# Side-chain changes in a minibinder for a cupin barrel protein

The starting design is a helical minibinder of 94 residues, set against a cupin 2 conserved barrel domain-containing protein from Actinomycetota. All structures and binding outcomes here are computed predictions, and none has been measured.

Target: MSVNHIVAKEVELVHEESNDLSFRQLVSTKNHGLDLSLTWVEIDGKHRRLMTNKSTRVYYILEGIFTFHVVSEAEICASAGDVVVIGRSKAYDFFGKGKYLVINGPAFQEGDDIYLP

Starting design: GALEELKSFAERVLNGELSVEEVKDFVKSFIKKYYPGVDVDILDNLPEKDDPIEEEDLRLMIMGLVMNFEEDPKLVTADQLIDFLQDFKDLMSQ

Predicted structure:
């Protein structure tokens, strides 16, 4: 499918208790393919420390201020309009209250996250 | 059991005790035993990744896999173990 209009409010809102966030998988393997995904997220709190085993992640901040801790890097404070790019296999966590888009290349699939201590 | 096998493997990886062939043999055996239906023959011809892993990140990866498996074995997929093997192989080819 080379052209697709996805209406965000028609995509299921899912609550993830482990990270205290809600998300909509706007572009996913269900309605697109394997080359990328895009997920809308609302969070209030800390996201568990993790790395991806396949994808590069691009965080685009829609609302709020987020503090990212990426291994071997200085702390990143990202606000609305900012982008944080985290390559695969880089350990990070973040916290904040707000909303962001997360883009994965390749697309998010179950098992792409490895949670860390 | 599976957890004890994975913990022992991880310890040996972290201590630098295993060759690429030994890591491959473990991953194939572990997947064959605990993830029925996964074709382990593909592990003999894994391609290189575009963005090779750093040693510190590989160490964190195996530690995370053990922690996830201990929390709930379903958190660790065969694909993650295959990716670990691929990254280990790439790191050792330097």
């Amino acid at each position: 499918m080379s052209v697709n209009h996805i209406v965000a409010k028609e995509v299921e809102l899912v609550h993830e208790e482990s990270n205290d966030l809600s998300f909509r998988q706007l572009v996913s393997t269900k309605n697109h393919g394997l080359d990328l995904s895009l997920t809308w997220v609302e969070i209030d709190g800390k996201h568990r420390r993790l790395m991806t085993n396949k994808s590069t992640r691009v965080y685009y901040i829609l609302e709020g201020i987020f503090t990212f801790h990426v291994v071997s890097e200085a702390e990143i404070c990202a606000s609305a309009g900012d982008v944080v790019v985290i390559g695969r296999s880089k350990a990070y966590d973040f916290f904040g209250k707000g909303k962001y888009l997360v883009i994965n290349g390749p697309a998010f699939q179950e098992g792409d996250d490895i949670y860390l201590p | 059991g599976a957890l004890e096998e994975l913990k022992s493997f991880a310890e040996r990886v972290l201590n630098g005790e295993l060759s690429v062939e030994e890591v491959k043999d473990f991953v194939k055996s572990f997947i064959k035993k605990y993830y029925p239906g996964v074709d382990v023959d593909i592990l003999d011809n894994l391609p290189e990744k575009d963005d090779p892993i750093e040693e510190e990140d590989l160490r964190l990866m195996i530690m995370g896999l053990v922690m996830n498996f201990e929390e709930d074995p379903k958190l660790v997929t065969a694909d993650q173990l295959i990716d670990f093997l691929q990254d280990f192989k790439d790191l050792m080819s330097q």

The binder's fourth helix lies against target Met51 and the stretch from Ile114 to Pro117, with salt bridges to target Arg48 and Lys90. Its fifth helix reaches target Asn53, Lys54, Arg88, Gly111 and Asp113, while a binder loop meets target Arg88 and Ser89. Each variant is made from the best design so far and compared with it.

## Arginine in place of Asn68

Binder Asn68, in helix 4, rests against target Tyr115 and hydrogen bonds to its backbone. Arginine here is predicted to impair binding severely, and no reliable arrangement of the complex emerges. The long, charged side chain probably cannot reproduce the short amide's bond.

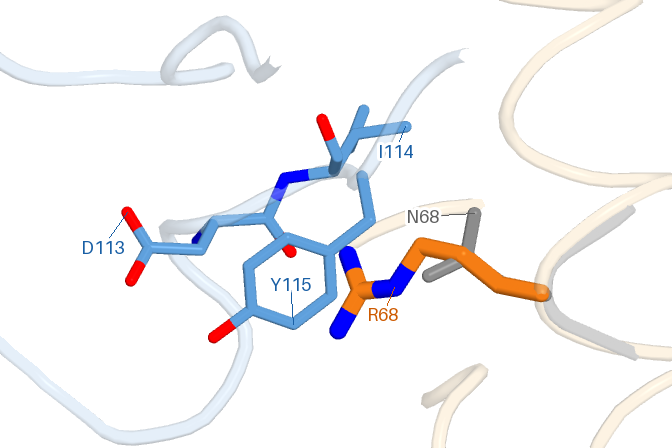
Arginine in place of Asn68, overlaid on the earlier pose near target Asp113, Ile114 and Tyr115, with the old side chain gray, the new one orange and target residues blue. Here and below, any dashes link polar atoms that lie close in one sampled model; a bond that most other predictions lack is treated as absent in the text.

## Leucine in place of Ile31

Binder Ile31, in helix 2, has no consistent contact with the target. With leucine, predicted binding is essentially unchanged. This similar side chain also stays clear of the target, and the design keeps isoleucine.

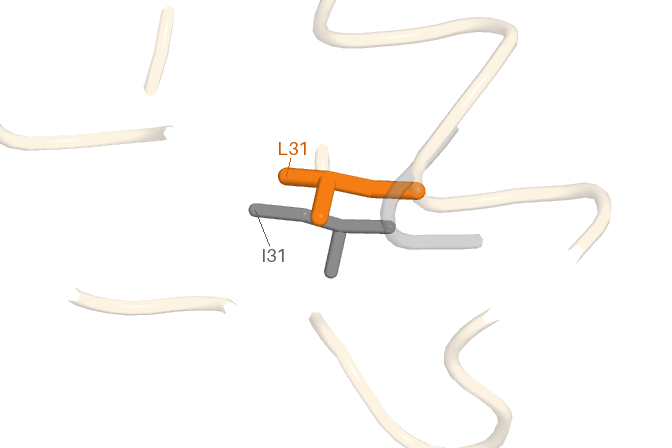
Leucine in place of Ile31, with no target residue near enough to draw.

## Isoleucine in place of Met67

Binder Met67, in helix 4, lies across target Tyr115, Leu116 and Pro117. The change to isoleucine is predicted to impair binding. Only Pro117 stays in contact, and binder Asn68 and Gln80 lose packing against target Tyr115 and Gly111, respectively. A shorter, branched side chain seems unable to follow this surface as flexible methionine does.

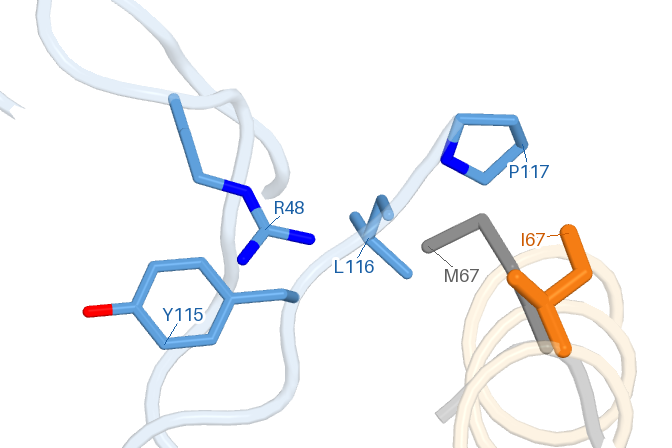
Isoleucine in place of Met67, with target Arg48, Tyr115, Leu116 and Pro117.

## Tryptophan in place of Asn68

Tryptophan replaces the binder amide that bonds to the backbone of target Tyr115. The change is predicted to impair binding greatly, leaving the binder's placement uncertain. A bulky ring probably fits poorly so near the target's main chain.

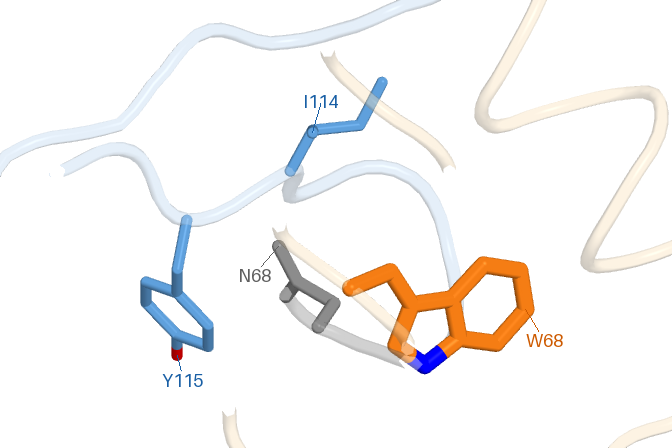
Tryptophan in place of Asn68, overlaid on the earlier pose beside target Ile114 and Tyr115.

## Glutamate in place of Asp57 and Gln80, alanine in place of Glu71

In binder helix 4, Asp57 and Glu71 form salt bridges with target Lys90 and Arg48, respectively. Binder Gln80, in helix 5, hydrogen bonds to the backbone of target Gly111 and Asp113. Together, the three changes are predicted to impair binding sharply, and the complex cannot be modelled with confidence. Glutamate lacks glutamine's hydrogen bond donor and brings negative charge toward target aspartates, which may contribute, but no single change can be blamed.

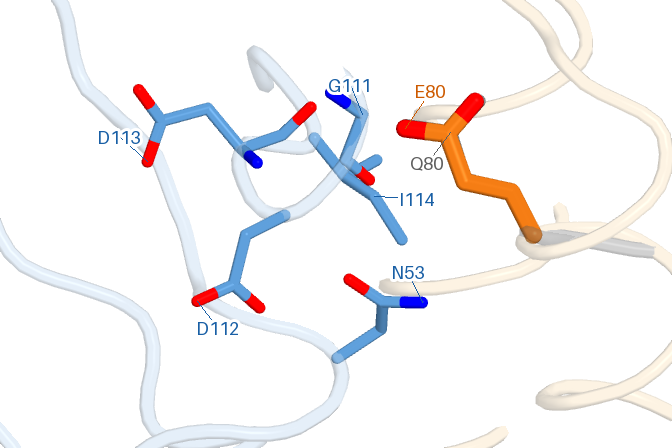
Glutamate in place of Gln80, overlaid on the earlier pose near target Asn53, Gly111, Asp112, Asp113 and Ile114.

## Methionine in place of Asn68

This variant puts a flexible, nonpolar side chain where binder Asn68 bonds to target Tyr115. It is predicted to impair binding heavily and yields no dependable pose. All three replacements are longer than asparagine and lack its amide, suggesting that both size and bonding geometry matter.

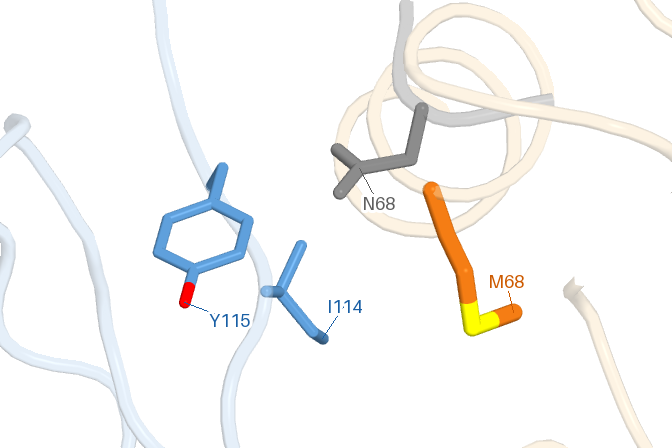
Methionine in place of Asn68, overlaid on the earlier pose beside target Ile114 and Tyr115.

## Phenylalanine in place of Met61

Binder Met61, in helix 4, nestles against target Met51. Phenylalanine is predicted to impair binding severely, with no clear placement for the binder. The rigid ring may need more room than the site offers.

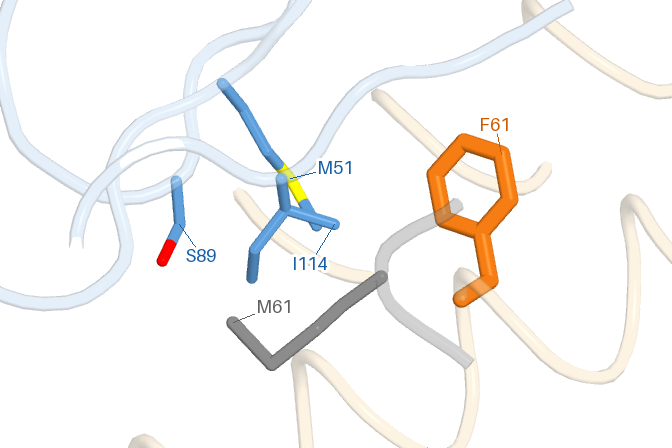
Phenylalanine in place of Met61, with target Met51, Ser89 and Ile114.

## Leucine in place of Asp57

Binder Asp57 pairs with the positive charge of target Lys90. Leucine, similar in size but nonpolar, is predicted to impair binding greatly, and the pose becomes uncertain. Losing the carboxylate that partners the lysine is the likely cause.

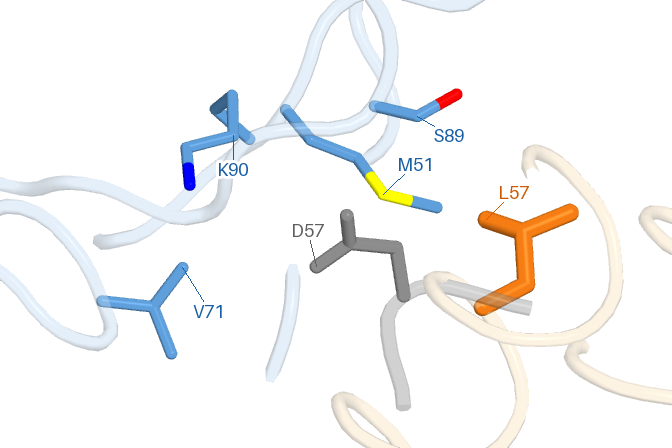
Leucine in place of Asp57, with target Met51, Val71, Ser89 and Lys90.

## Asparagine in place of Met61

A smaller, polar residue replaces the binder methionine that touches target Met51. Predicted binding stays about level, and methionine is retained. Asparagine still reaches Met51. Binder Glu56 gains contacts with target Val71 and Ser72, while binder Asn68 and Gln80 lose some of theirs. Position 61 appears more sensitive to bulk than to polarity.

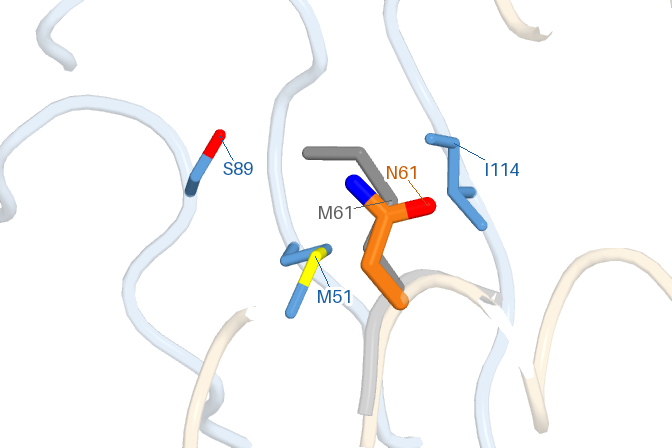
Asparagine in place of Met61, with target Met51, Ser89 and Ile114.

## Tyrosine in place of Glu71

Binder Glu71 forms a salt bridge with target Arg48. Tyrosine makes little difference to predicted binding and is not adopted. It finds no lasting contact with the target, so the salt bridge appears dispensable.

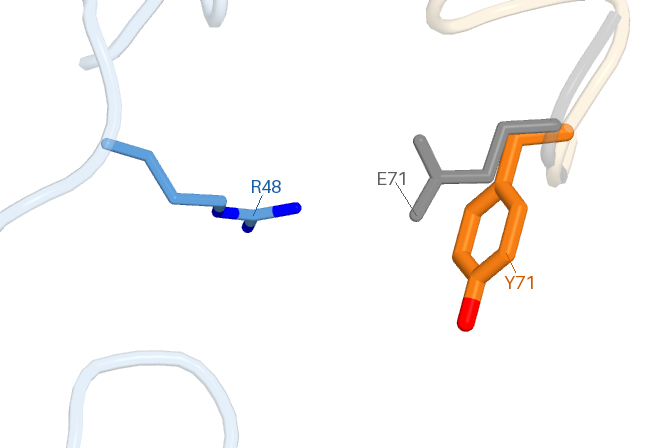
Tyrosine in place of Glu71, with target Arg48.

## Threonine in place of Leu65

Binder Leu65, in helix 4, makes a hydrophobic contact with target Ile114. Threonine is predicted to impair binding. It only grazes Ile114, and binder Gln80 loses its bond to the backbone of target Asp113. The smaller, polar side chain probably leaves this nonpolar patch poorly covered.

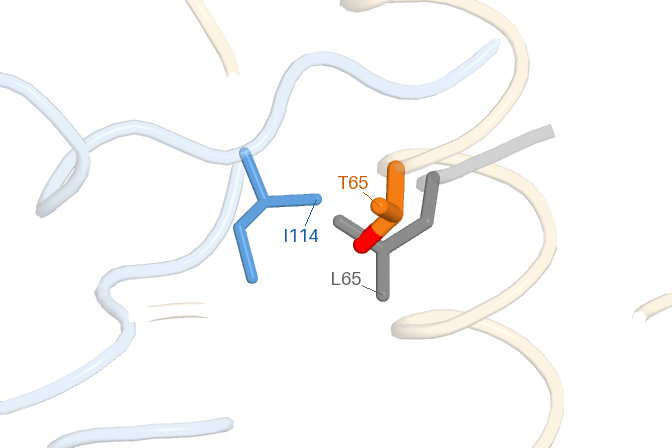
Threonine in place of Leu65, with target Ile114.

## Glutamate in place of Met63

Binder Met63 sits in helix 4 without consistently touching the target. Glutamate is predicted to improve binding greatly, and this variant becomes the best design so far. The new residue has no stable target contact either, so the contacts do not explain the gain.

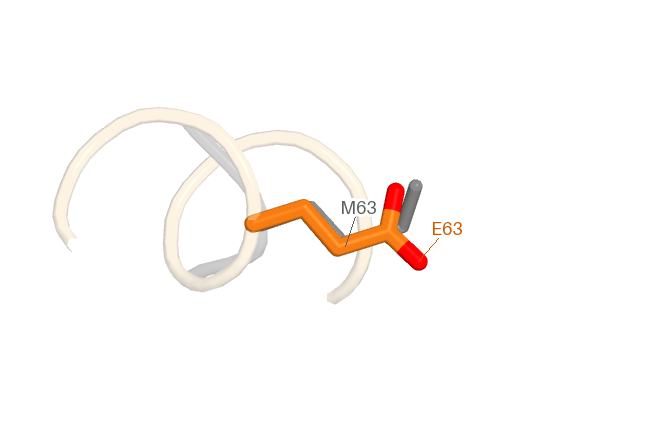
Glutamate in place of Met63, with no target residue near enough to draw.

## Glutamate in place of Pro36 and Asp87, glycine in place of Asp83

Binder Pro36 lies in a loop with no regular target contact. In binder helix 5, Asp83 hydrogen bonds to target Asn53 and pairs with Lys54, while Asp87 pairs with target Arg88. The combination is predicted to improve binding, and all three changes are carried forward.

In the binder, Glu36 makes no steady contact, Gly83 only brushes target Asn53, and Glu87 touches and hydrogen bonds to target Ser89. The backbone of binder Asp79 gains a bond to target Asn53, while binder Met67 loses contact with target Tyr115. The new hydrogen bonds may help, but the credit cannot be assigned to one change.

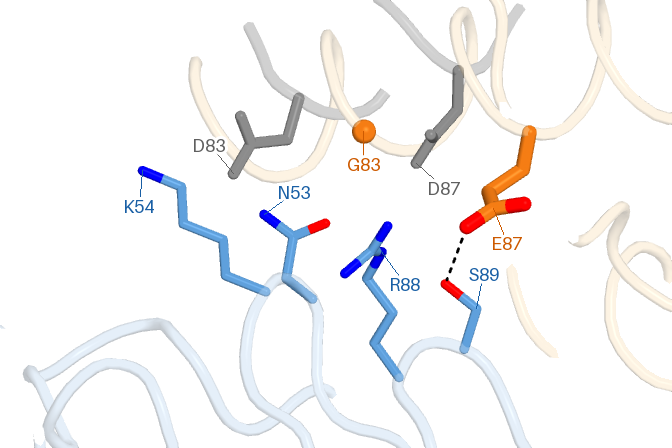
Glutamate in place of Asp87 and glycine in place of Asp83, with target Asn53, Lys54, Arg88 and Ser89.

## Leucine in place of Ile53, glutamine in place of Gly64, glutamate in place of Asp79

Binder Ile53, in a loop, touches target Ser89, and Gly64, in helix 4, skims target Tyr115 through Pro117. Binder Asp79, in helix 5, bonds through its backbone to target Asn53 and pairs with Lys54. This variant is predicted to impair binding sharply and has no trustworthy pose. Glutamine may crowd the space that glycine leaves open, though the three effects cannot be separated.

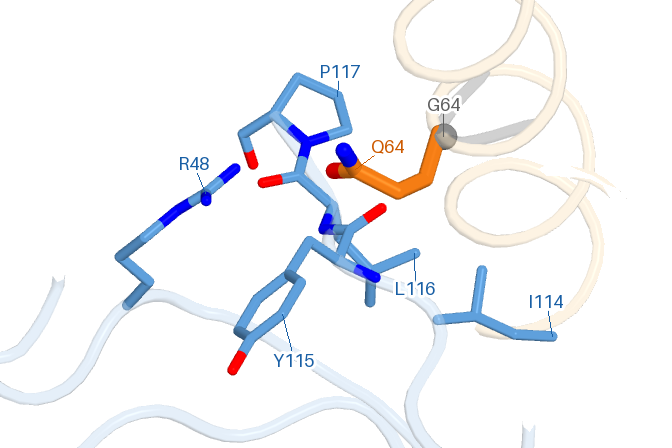
Glutamine in place of Gly64, overlaid on the earlier pose near target Arg48 and Ile114 through Pro117.

## Leucine in place of Lys49

Binder Lys49, in a loop, holds a positive charge close to target Arg88. Leucine is predicted to improve binding and is kept. It rests against the arginine, probably preserving useful packing while removing repulsion.

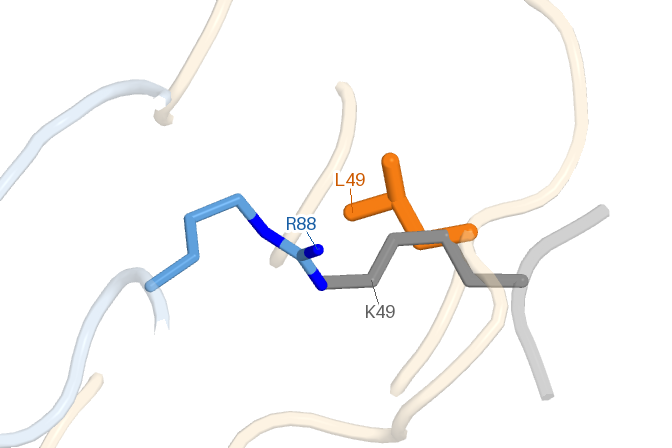
Leucine in place of Lys49, with target Arg88.

## Lysine in place of Leu60

Binder Leu60, in helix 4, touches target Val71 and Pro117. Lysine is predicted to impair binding severely. It still meets Val71 but loses Pro117 and brings its charge near target Arg49, while binder Glu87 loses packing against target Ser89. Repulsion and poorer hydrophobic contact probably both contribute.

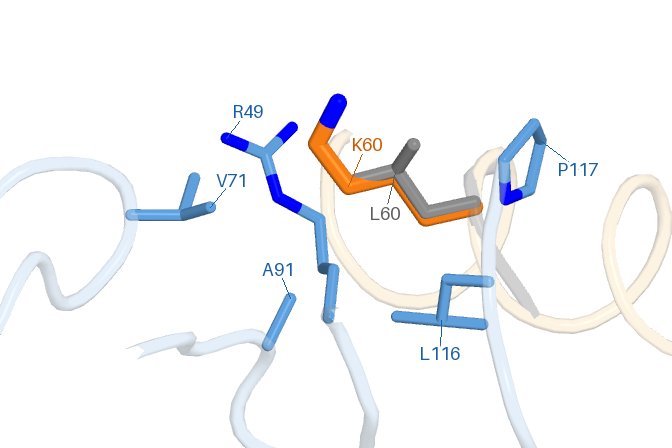
Lysine in place of Leu60, with target Arg49, Val71, Ala91, Leu116 and Pro117.

## Tyrosine in place of Met67

Binder Met67 now lies against target Leu116 and Pro117. With tyrosine, the change is predicted to impair binding greatly. The ring touches only Pro117, and binder Asp57, Met61 and Glu63 lose contacts with target Ala91, Ile114 and Pro117, respectively. Like isoleucine, it seems unable to match methionine's fit.

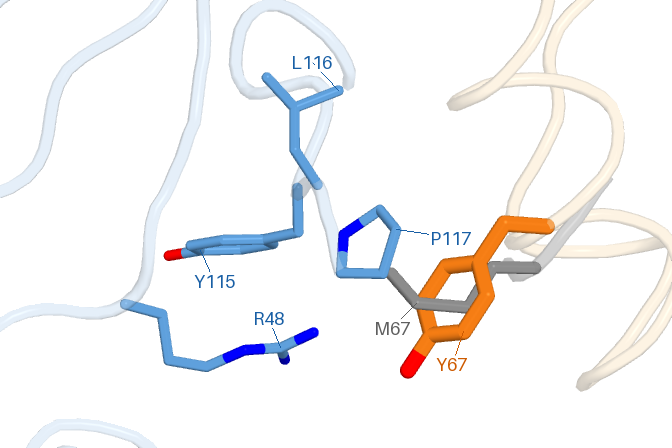
Tyrosine in place of Met67, with target Arg48, Tyr115, Leu116 and Pro117.

## The final design and what the target wants

The best design overall carries Glu36, Leu49, Glu63, Gly83 and Glu87. Its interface is modelled confidently, and it is predicted to bind far better than the start.

Final design: GALEELKSFAERVLNGELSVEEVKDFVKSFIKKYYEGVDVDILDNLPELDDPIEEEDLRLMIEGLVMNFEEDPKLVTADQLIGFLQEFKDLMSQ

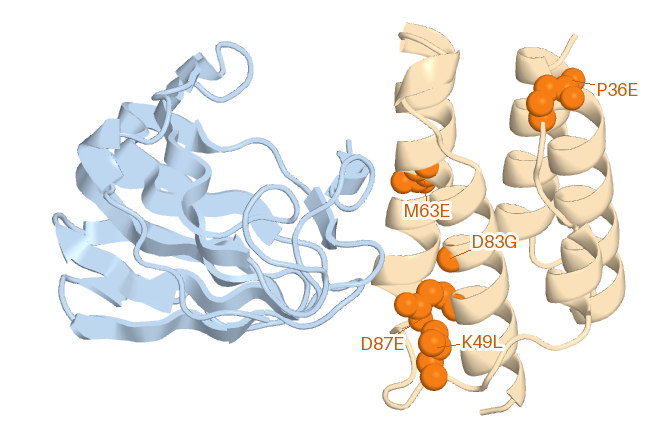
The final complex, with the target pale blue, the binder pale orange and side chains that differ from the start as orange spheres.

The predictions favor a closely fitted helix 4. Binder Leu60, Leu65 and Met67 supply aliphatic side chains for target Val71, Ile114, Leu116 and Pro117. Binder Asn68 offers a short amide to the backbone of target Tyr115, and Asp57 a carboxylate to target Lys90. Binder position 61 accepts methionine or asparagine, and the salt bridge from position 71 appears optional.

Around this center, the predictions favor leucine over lysine at binder position 49. They also favor glutamate at 63, which touches target Pro117 in the final model, although its benefit remains unexplained. There, binder Asp50 and Glu87 pair with target Arg88, Asp79 pairs with target Lys54, and Gln80 bonds to the target backbone, but none of these is tested alone.

The predictions weigh against positive charge near target Arg49 and Arg88. In the binder, they disfavor aromatic rings at 61 and 67, short branched side chains at 65 and 67, loss of the carboxylate at 57, and longer replacements for Asn68.